# Side-chain swaps in a minibinder against dihydroneopterin aldolase/epimerase

The target is a dihydroneopterin aldolase/epimerase domain-containing protein from Pseudomonadota.

Target sequence: MNKTNIIKIFEHKKKIKSKEIIFVKNYTCKAIIGYHAFEKVKPQKLRFNVEVLSKKKKVIDGNLNSVINYEEIINKINFFLKKKYNFLESFANDLINEIFLNQNILNIKIKIEKLNIIKNTESVGIEFTKTRNDYEKL

Starting binder: QARAEAFARRGFASDRFAKLYIKLFRLIHQKRERLRQSGGPSKAQVRRFKSLQRQFRQVSDEESALRIMRELEAL

The two are predicted to dock like this:
């Protein structure tokens, strides 16, 4: 690796060290969601994958307010799932907007899958990525 | 666990507050979208909106939710 590549690597690592990703991998639950009548009467198996890019905070061991709490992400998912959306997109928009209320959050990526609902597929679903700039653009 | 549950269960044990929270949540984001589309909200409007958004992050009772809702509607 030449000197130019080494400099780029260090600059990249410096940016990454000032930021952190908190994630929820493969959170699976059942909920009523969907447009079609058969979706409104039977809970569907859903799978969530969420990545949240955040400004790094000073970590104070034992103080949950000093870290981003991935349990809060799950709690927010469950809170909005009670509202019975017709579209995954509407649910995702509400969840993303709620998470962005925390000013330290810079980027959110969320993948939502409906499991075993379409023949010959494991899942179908959507993935959203939204930045702080997209949220804050006034 | 207790702090993680503060969002999920604190004010939301009241069905009325949970409904108000969702209504206020929707109003906050509708107002943000309207300000974005206006192309020119004043600096004072932006500051007041962001102040109300910060207050909303901490809302935990019906009285506070209703106050924020009325201030948001007047903005």
């Amino acid at each position: 690796m030449n000197k130019t590549n080494i400099i780029k690597i260090f600059e990249h690592k410096k940016k990454i060290k000032s930021k952190e990703i908190i994630f929820v991998k493969n959170y699976t639950c059942k909920a009523i969601i969907g447009y079609h009548a058969f979706e409104k009467v039977k809970p569907q198996k859903l799978r969530f994958n969420v990545e949240v890019l955040s400004k790094k905070k000073k970590v104070i061991d034992g103080n949950l307010n000093s870290v981003i709490n991935y349990e809060e992400i799950i709690n927010k998912i469950n809170f909005f799932l009670k509202k019975k959306y017709n579209f995954l997109e509407s649910f995702a928009n509400d969840l993303i907007n709620e998470i962005f209320l925390n000013q330290n959050i810079l980027n959110i990526k969320i993948k939502i899958e409906k499991l075993n609902i379409i023949k010959n597929t494991e899942s179908v679903g959507i993935e959203f990525t939204k930045t702080r700039n997209d949220y804050e653009k006034l | 666990q207790a702090r993680a549950e503060a969002f999920a269960r604190r004010g939301f044990a009241s069905d009325r507050f949970a409904k108000l929270y969702i209504k206020l949540f929707r109003l906050i984001h509708q107002k943000r979208e309207r300000l974005r589309q206006s192309g020119g909200p004043s600096k004072a409007q932006v500051r007041r909106f962001k102040s109300l958004q910060r207050q909303f992050r901490q809302v935990s009772d019906e009285e506070s939710a209703l106050r924020i809702m009325r201030e948001l509607e007047a903005l």

All structures and binding effects here are model predictions, and experiments might show otherwise.

## Helices 1 and 2 along the target's Phe79, Asp94 and Tyr135

Round 1 makes the binder swaps Arg3→Lys/Ala4→Asp/Arg26→Ser. Only Arg26 has a steady contact, a salt bridge to target Asp94. Predicted binding is weaker than for the start, and the model cannot place the variant reliably. Serine cannot keep that bridge, but any of the swaps could be responsible.

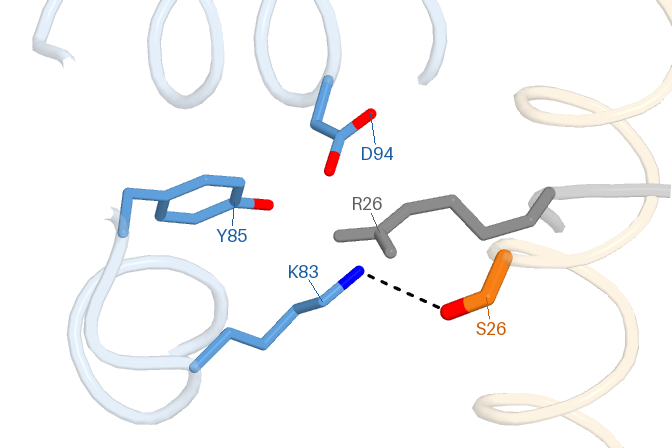
Arg26→Ser near target Lys83, Tyr85 and Asp94, with the old side chain gray, the new one orange and target residues blue. Dashes in these pictures mark polar contacts in a single prediction; the text goes by what most predictions agree on, which may be fewer bonds.

Round 2 tries Phe25→Trp/Arg32→Lys. Phe25 nestles among target Phe80, Asp94, Asn97 and Glu98, while Arg32 hydrogen-bonds to the target's Tyr135 backbone. This is a poorer predicted binder, with no dependable pose. Tryptophan may be too bulky, or lysine a poor substitute for arginine's branched hydrogen-bonding group.

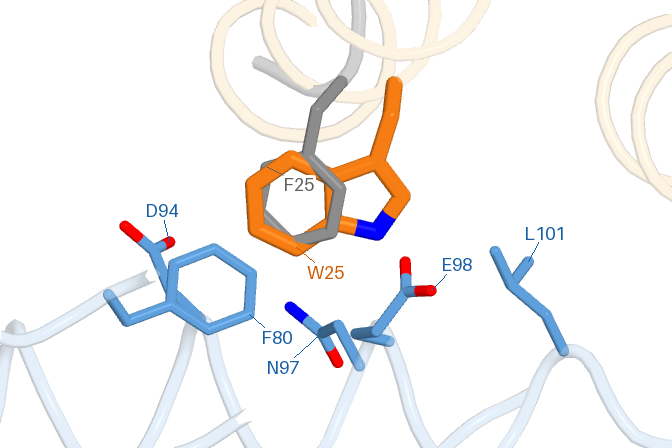
Phe25→Trp among target Phe80, Asp94, Asn97 and Glu98.

Round 3 is Gln1→Ile/Arg3→Ile/Phe7→Tyr. Only Phe7 is engaged, resting against target Lys76, Phe79 and Glu98. The variant is inferior by the score and its placement uncertain. The added hydroxyl may be awkward to bury.

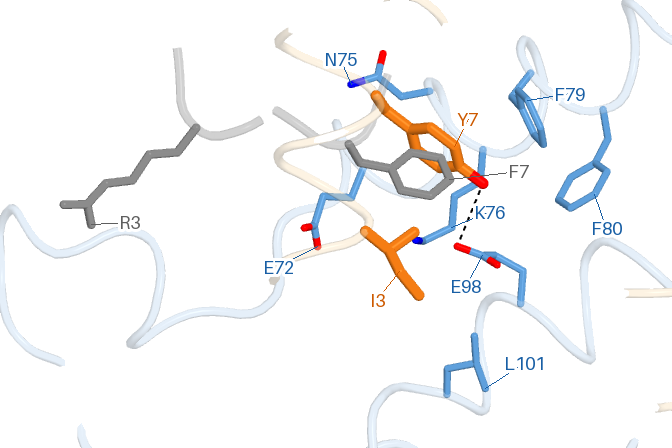
Phe7→Tyr and Arg3→Ile near target Lys76, Phe79 and Glu98.

Round 4 brings Gln1→Leu/Tyr21→Leu/Arg32→Ser. Gln1 is free, Tyr21 touches target Phe79 and hydrogen-bonds to Glu98, and Arg32 holds target Tyr135. Predicted binding is weaker, without a trustworthy pose. Leucine has no hydroxyl and serine little reach, so both hydrogen bonds are probably lost.

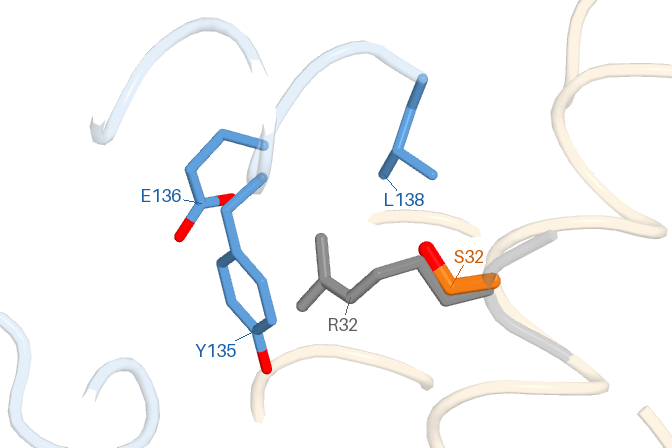
Arg32→Ser near target Tyr135, Glu136 and Leu138, overlaid on the earlier pose.

Round 5 tests Phe12→Trp/Arg26→Glu/Arg32→Tyr, whose original residues meet target Phe79, Asp94 and Tyr135, respectively. The result is a poorer predicted binder that the model cannot dock convincingly. Replacing Arg32 is a recurring suspect, though it never changes alone.

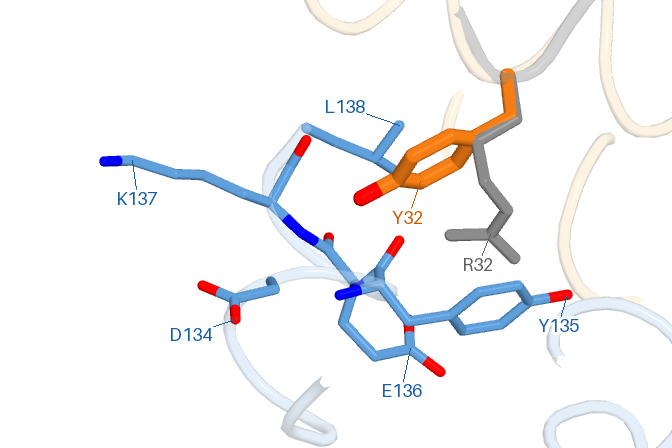
Arg32→Tyr beside target Asp134 through Leu138, overlaid on the earlier pose.

## Helices 1 and 3 at opposite ends of the site

Round 6 combines Ala8→Tyr/Gly40→Asn/Gln53→His. Ala8 touches target Asn75, Gly40 is in a loop without steady contacts, and Gln53 meets target Leu101 and hydrogen-bonds to Tyr135. Predicted binding is much stronger, making this the current lead. In a shifted pose, Tyr8 lies against target Lys76 and Phe79, while His53 both hydrogen-bonds to and leans on target Tyr135. Asn40 stays free. The rings plausibly bury more surface, though credit cannot be divided.

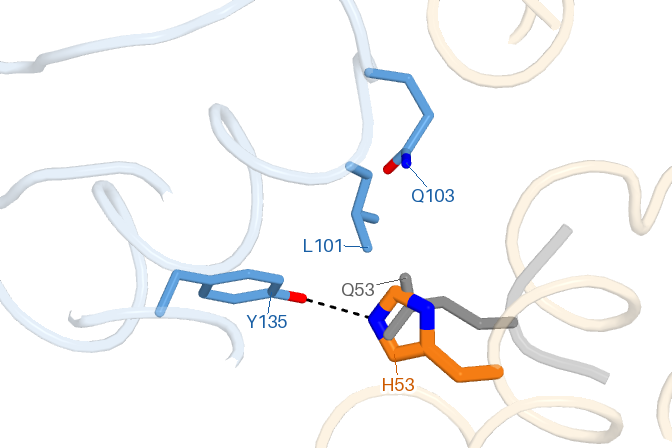
Gln53→His with target Leu101, Gln103 and Tyr135.

Round 7 adds Gly11→Ala/Phe49→Tyr, where neither old residue has a steady target contact. The variant is far superior by the score and becomes the current lead. Ala11 now meets target Phe79 and Tyr49 reaches target Leu138, although binder Arg32 loses its hydrogen bond to Tyr135. Besides adding nonpolar contact, alanine may steady helix 1, since it favors helices more than glycine does.

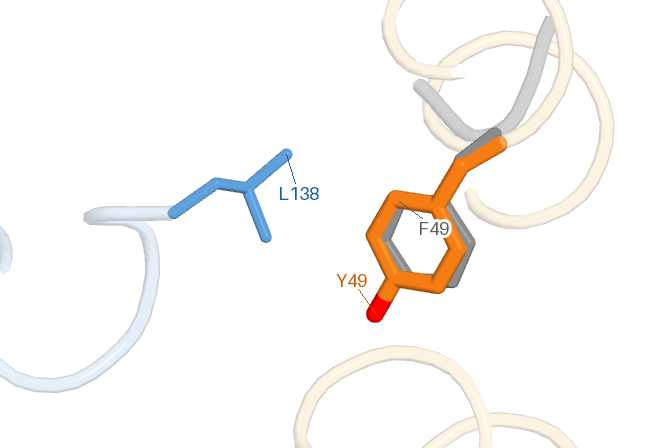
Phe49→Tyr beside target Leu138.

## The central face and its flanks

Round 8 makes His29→Ile/Leu35→Glu/Arg57→His. His29 contacts target Asn97 and hydrogen-bonds to Tyr135, Leu35 touches target Leu138, and Arg57 lies along target Leu101 and Gln103. This is a much poorer predicted binder, with no reliable placement. Isoleucine cannot make that hydrogen bond, and glutamate would put charge against a greasy side chain.

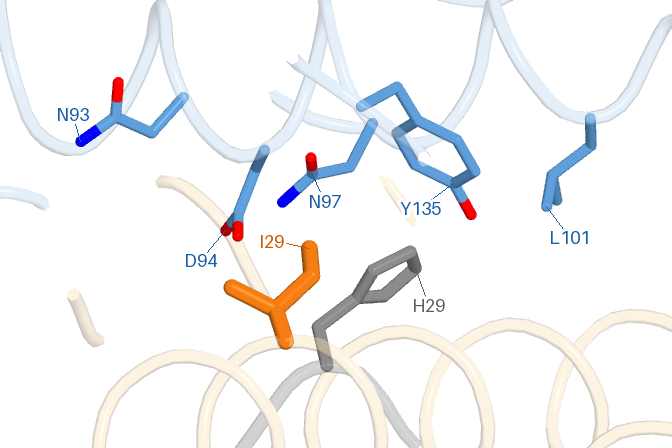
His29→Ile near target Asn97, Leu101 and Tyr135, overlaid on the earlier pose.

Round 9 tries Ala4→Lys/Ala11→Ile/His29→Gly. The alanines touch target Glu72 and Phe79, respectively, and His29 bonds to target Tyr135. Predicted binding is far weaker and the pose unresolved. Glycine removes the ring and may loosen helix 2, while isoleucine may crowd Phe79.

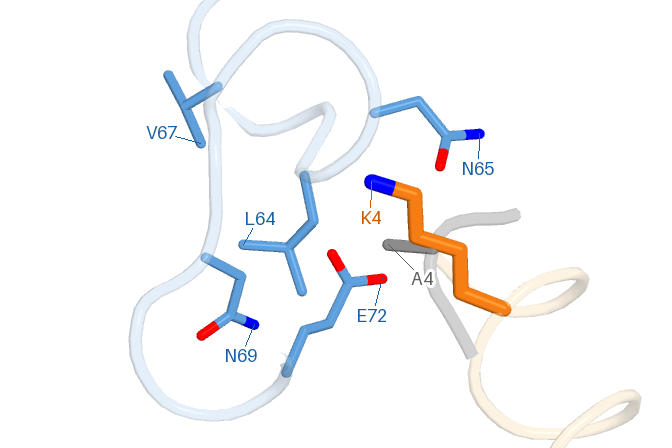
Ala4→Lys near target Asn65, Asn69 and Glu72.

Round 10 is Glu5→Asp/Phe12→Trp/Phe56→Ala. Glu5 and Phe12 only graze target Glu72 and Lys82, whereas Phe56 rests on target Leu101. The variant is inferior by the score. It adopts a different pose, with none of the new residues in steady contact. Losing the hydrophobic cover over Leu101 is a plausible cause.

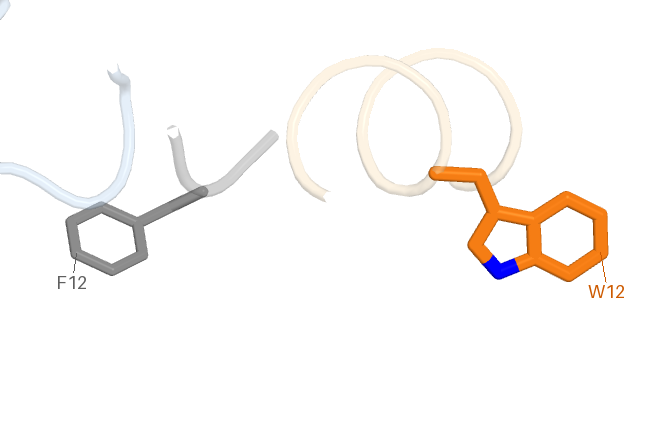
Phe12→Trp, with the old binder overlaid on the new pose and no target residue close enough to draw.

Round 11 tests Phe7→Arg/Phe25→Arg/Val46→Ile. Phe7 sits against target Lys76, Phe79 and Glu98, Phe25 fills the space between target Phe80 and Leu101, and Val46 touches target Leu138. Predicted binding is much weaker, and no credible pose emerges. Despite nearby acidic residues, these phenylalanine sites probably need rings more than positive charge.

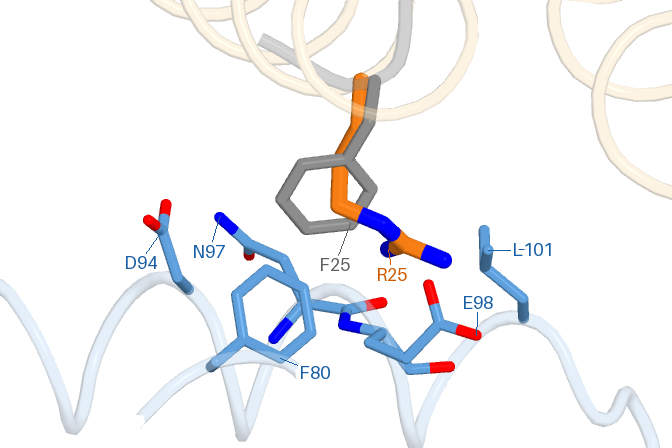
Phe25→Arg among target Phe80, Asp94, Glu98 and Leu101, overlaid on the earlier pose.

Round 12 brings Tyr8→Arg/Phe12→Leu/Leu35→Ile. In the current lead, Tyr8 touches target Asn75 and hydrogen-bonds to the Glu72 backbone, Phe12 skims target Lys82, and Leu35 meets target Leu138. Predicted binding is about the same, so the swaps are not kept. Arg8 only brushes target Leu101, but Leu12 settles against target Lys76 and Phe79, perhaps compensating. Ile35 preserves the Leu138 contact.

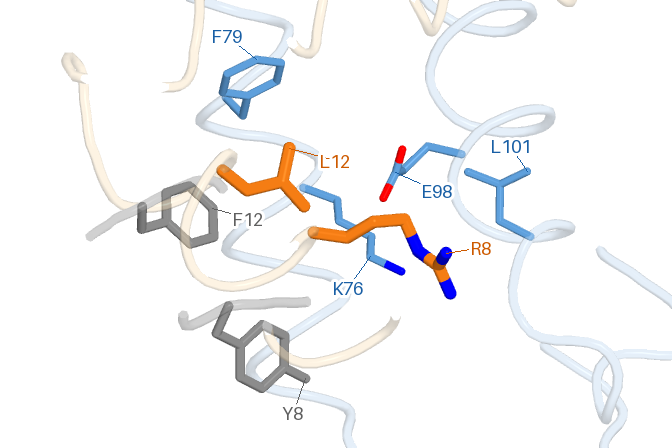
Tyr8→Arg and Phe12→Leu near target Lys76, Phe79 and Leu101, with the old binder overlaid on the new pose.

Round 13 makes Glu5→Gln/Phe7→Val/Phe56→Met. Glu5 is marginally in touch with target Glu72, Phe7 adjoins target Phe79, and Phe56 covers target Leu101. The variant is far inferior by the score, its position uncertain. Valine and methionine are both hydrophobic, so size and shape may matter too.

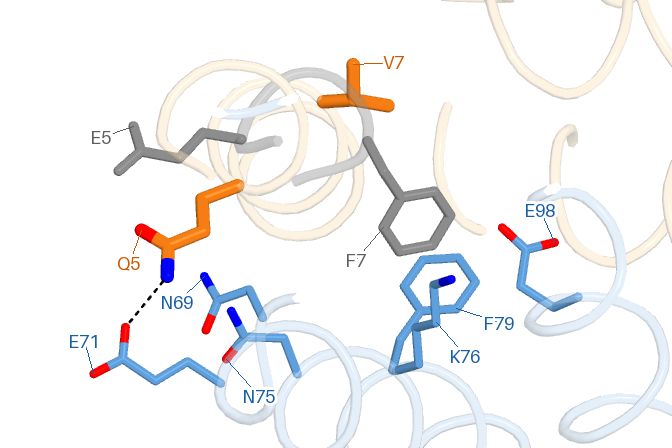
Phe7→Val and Glu5→Gln near target Asn75, Lys76, Phe79 and Glu98.

Round 14 tries Ala2→Ser/Ile22→Thr/Phe25→Leu. Ala2 grazes target Asn65, Ile22 touches target Phe80, and Phe25 spans target Phe80 to Leu101. This is a much poorer predicted binder. Ser2 gains a backbone hydrogen bond to Asn65 and Thr22 meets target Lys83 instead, while Leu25 no longer reaches Leu101. Binder His29 also lets go of target Tyr135, suggesting that smaller side chains unsettle helix 2.

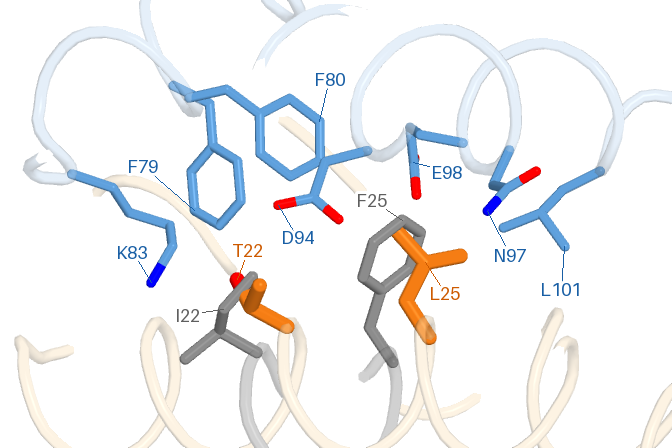
Phe25→Leu and Ile22→Thr near target Phe80, Lys83 and Leu101.

Round 15 pairs Arg3→Lys/Phe56→Val. Arg3 has no steady partner, and Phe56 lies on target Leu101. Predicted binding is far weaker, with no settled pose. Since the other swap is conservative and outside the interface, losing the ring is the likelier cause.

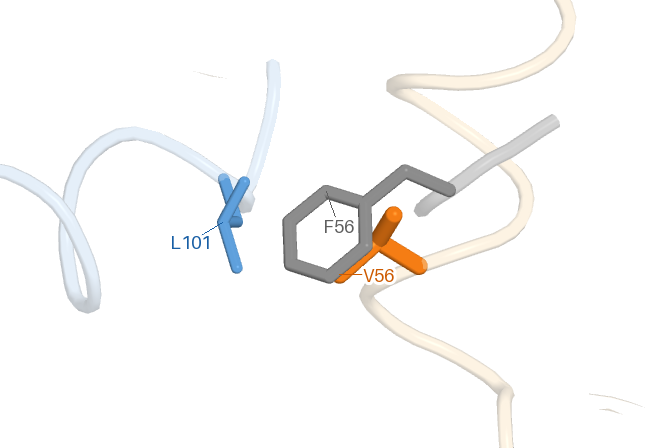
Phe56→Val beside target Leu101.

Round 16 is Ala11→Ser/Arg57→Glu. Ala11 touches target Phe79, and Arg57 runs along target Leu101 and Gln103. The variant is greatly inferior by the score and cannot be placed reliably. Serine's hydroxyl may suit Phe79 poorly, and glutamate lacks arginine's reach.

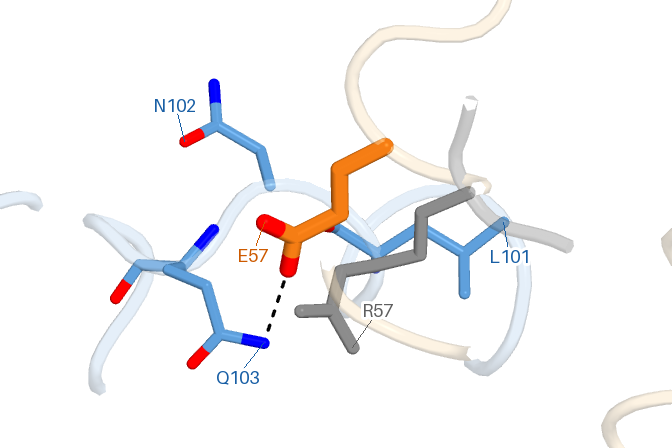
Arg57→Glu near target Leu101, Asn102 and Gln103.

## The rim from Glu72 to Lys83, and the target's tail

Round 17 tests Tyr8→Phe/Ala11→Phe/Arg36→Lys. Tyr8 bonds to the target's Glu72 backbone, Ala11 meets target Phe79, and Arg36 hydrogen-bonds to the backbone of target Asp134, Tyr135 and Lys137. Predicted binding is weaker. Phe11 still touches Phe79, but Phe8 loses the Glu72 bond, Lys36 bonds only to Asp134, and binder Tyr21 loses its bond to target Glu98. The thinner hydrogen bonding may explain the drop.

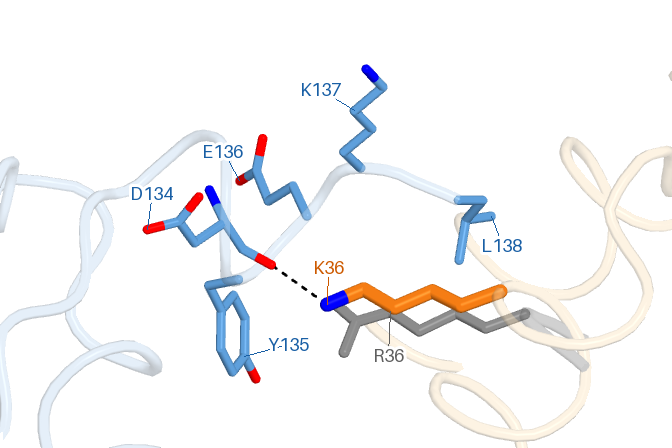
Arg36→Lys along target Asp134 through Leu138.

Round 18 makes Phe12→Glu/Arg26→Asp/Glu63→Arg. Phe12 skims target Lys82, Arg26 bonds to target Tyr85 and Asp94, and Glu63 has no steady contact. This is a better predicted binder and becomes the current lead. Asp26 forms a salt bridge with target Lys83, despite sitting near the like-charged Asp94. Glu12 makes only glancing contacts and Arg63 no steady ones, while binder Arg9 gains a salt bridge to target Glu72. The new charge pairs may outweigh those lost.

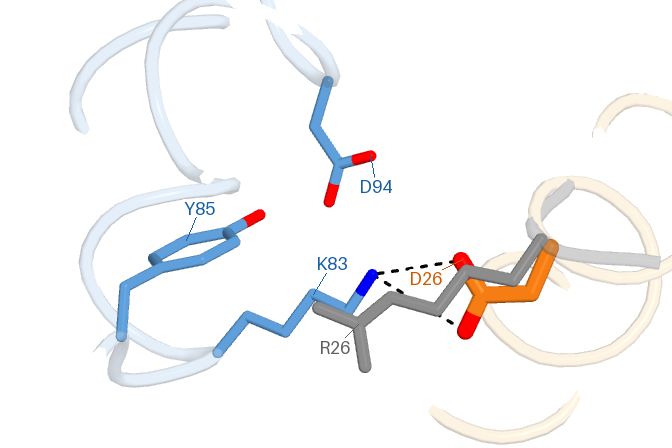
Arg26→Asp among target Lys83, Tyr85 and Asp94.

Round 19 tries Ala18→Phe/Ile22→Val/His53→Phe. Ala18 touches target Phe79, Ile22 meets target Phe79 and Lys83, and His53 hydrogen-bonds to target Tyr135. The variant is roughly level by the score, so the current lead stays. Phe18 extends to target Lys82 and Lys83, Val22 loses Phe79, and Phe53 touches target Leu101 and Tyr135 without the hydrogen bond. Gains and losses may cancel.

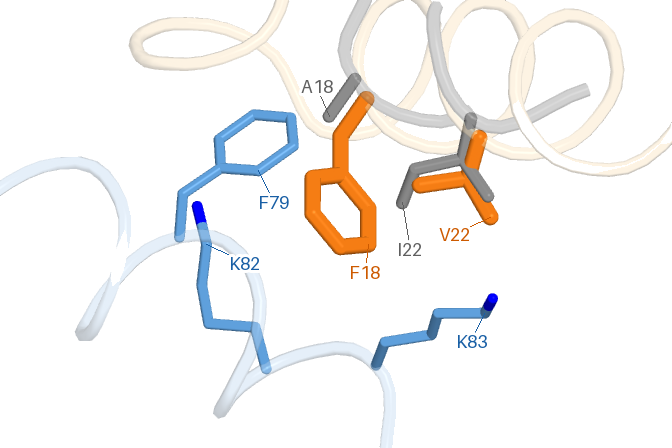
Ala18→Phe and Ile22→Val near target Phe79, Lys82 and Lys83.

## What the target wants

The best design overall comes from round 18 and also carries the swaps from rounds 6 and 7. Its predicted binding is far stronger than the start's, and its interface is modelled with confidence.

Final binder: QARAEAFYRRAEASDRFAKLYIKLFDLIHQKRERLRQSGNPSKAQVRRYKSLHRQFRQVSDERSALRIMRELEAL

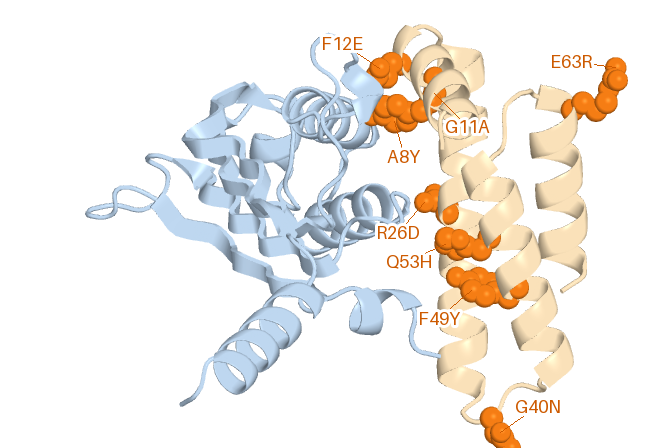
The final complex, with the target pale blue, the binder pale orange and side chains that differ from the start as orange spheres.

Because swaps always come in groups, single-position preferences are inferences. The predictions favor binder Phe25 between target Phe80 and Leu101, Phe56 over Leu101, and Tyr8 and a small Ala11 beside target Phe79. Phe7 also seems worth keeping, although it has no steady contact in the final pose. Binder positions 22 and 35 suit aliphatic side chains, and position 53 suits a ring against target Tyr135.

For polar contacts, the predictions favor binder Tyr21 at target Glu98, His29 at target Tyr135, and Arg32 and Arg36 reaching the backbone of the target's tail. Binder Arg57 suits the stretch along target Leu101 and Gln103, and Asp26 can pair with target Lys83, though the variant with glutamate there fares worse.

The changes to avoid, by these predictions, are shrinking or charging the key phenylalanines, replacing Ala11 or His29, putting charge against target Leu138, and shortening the arginines that reach the tail.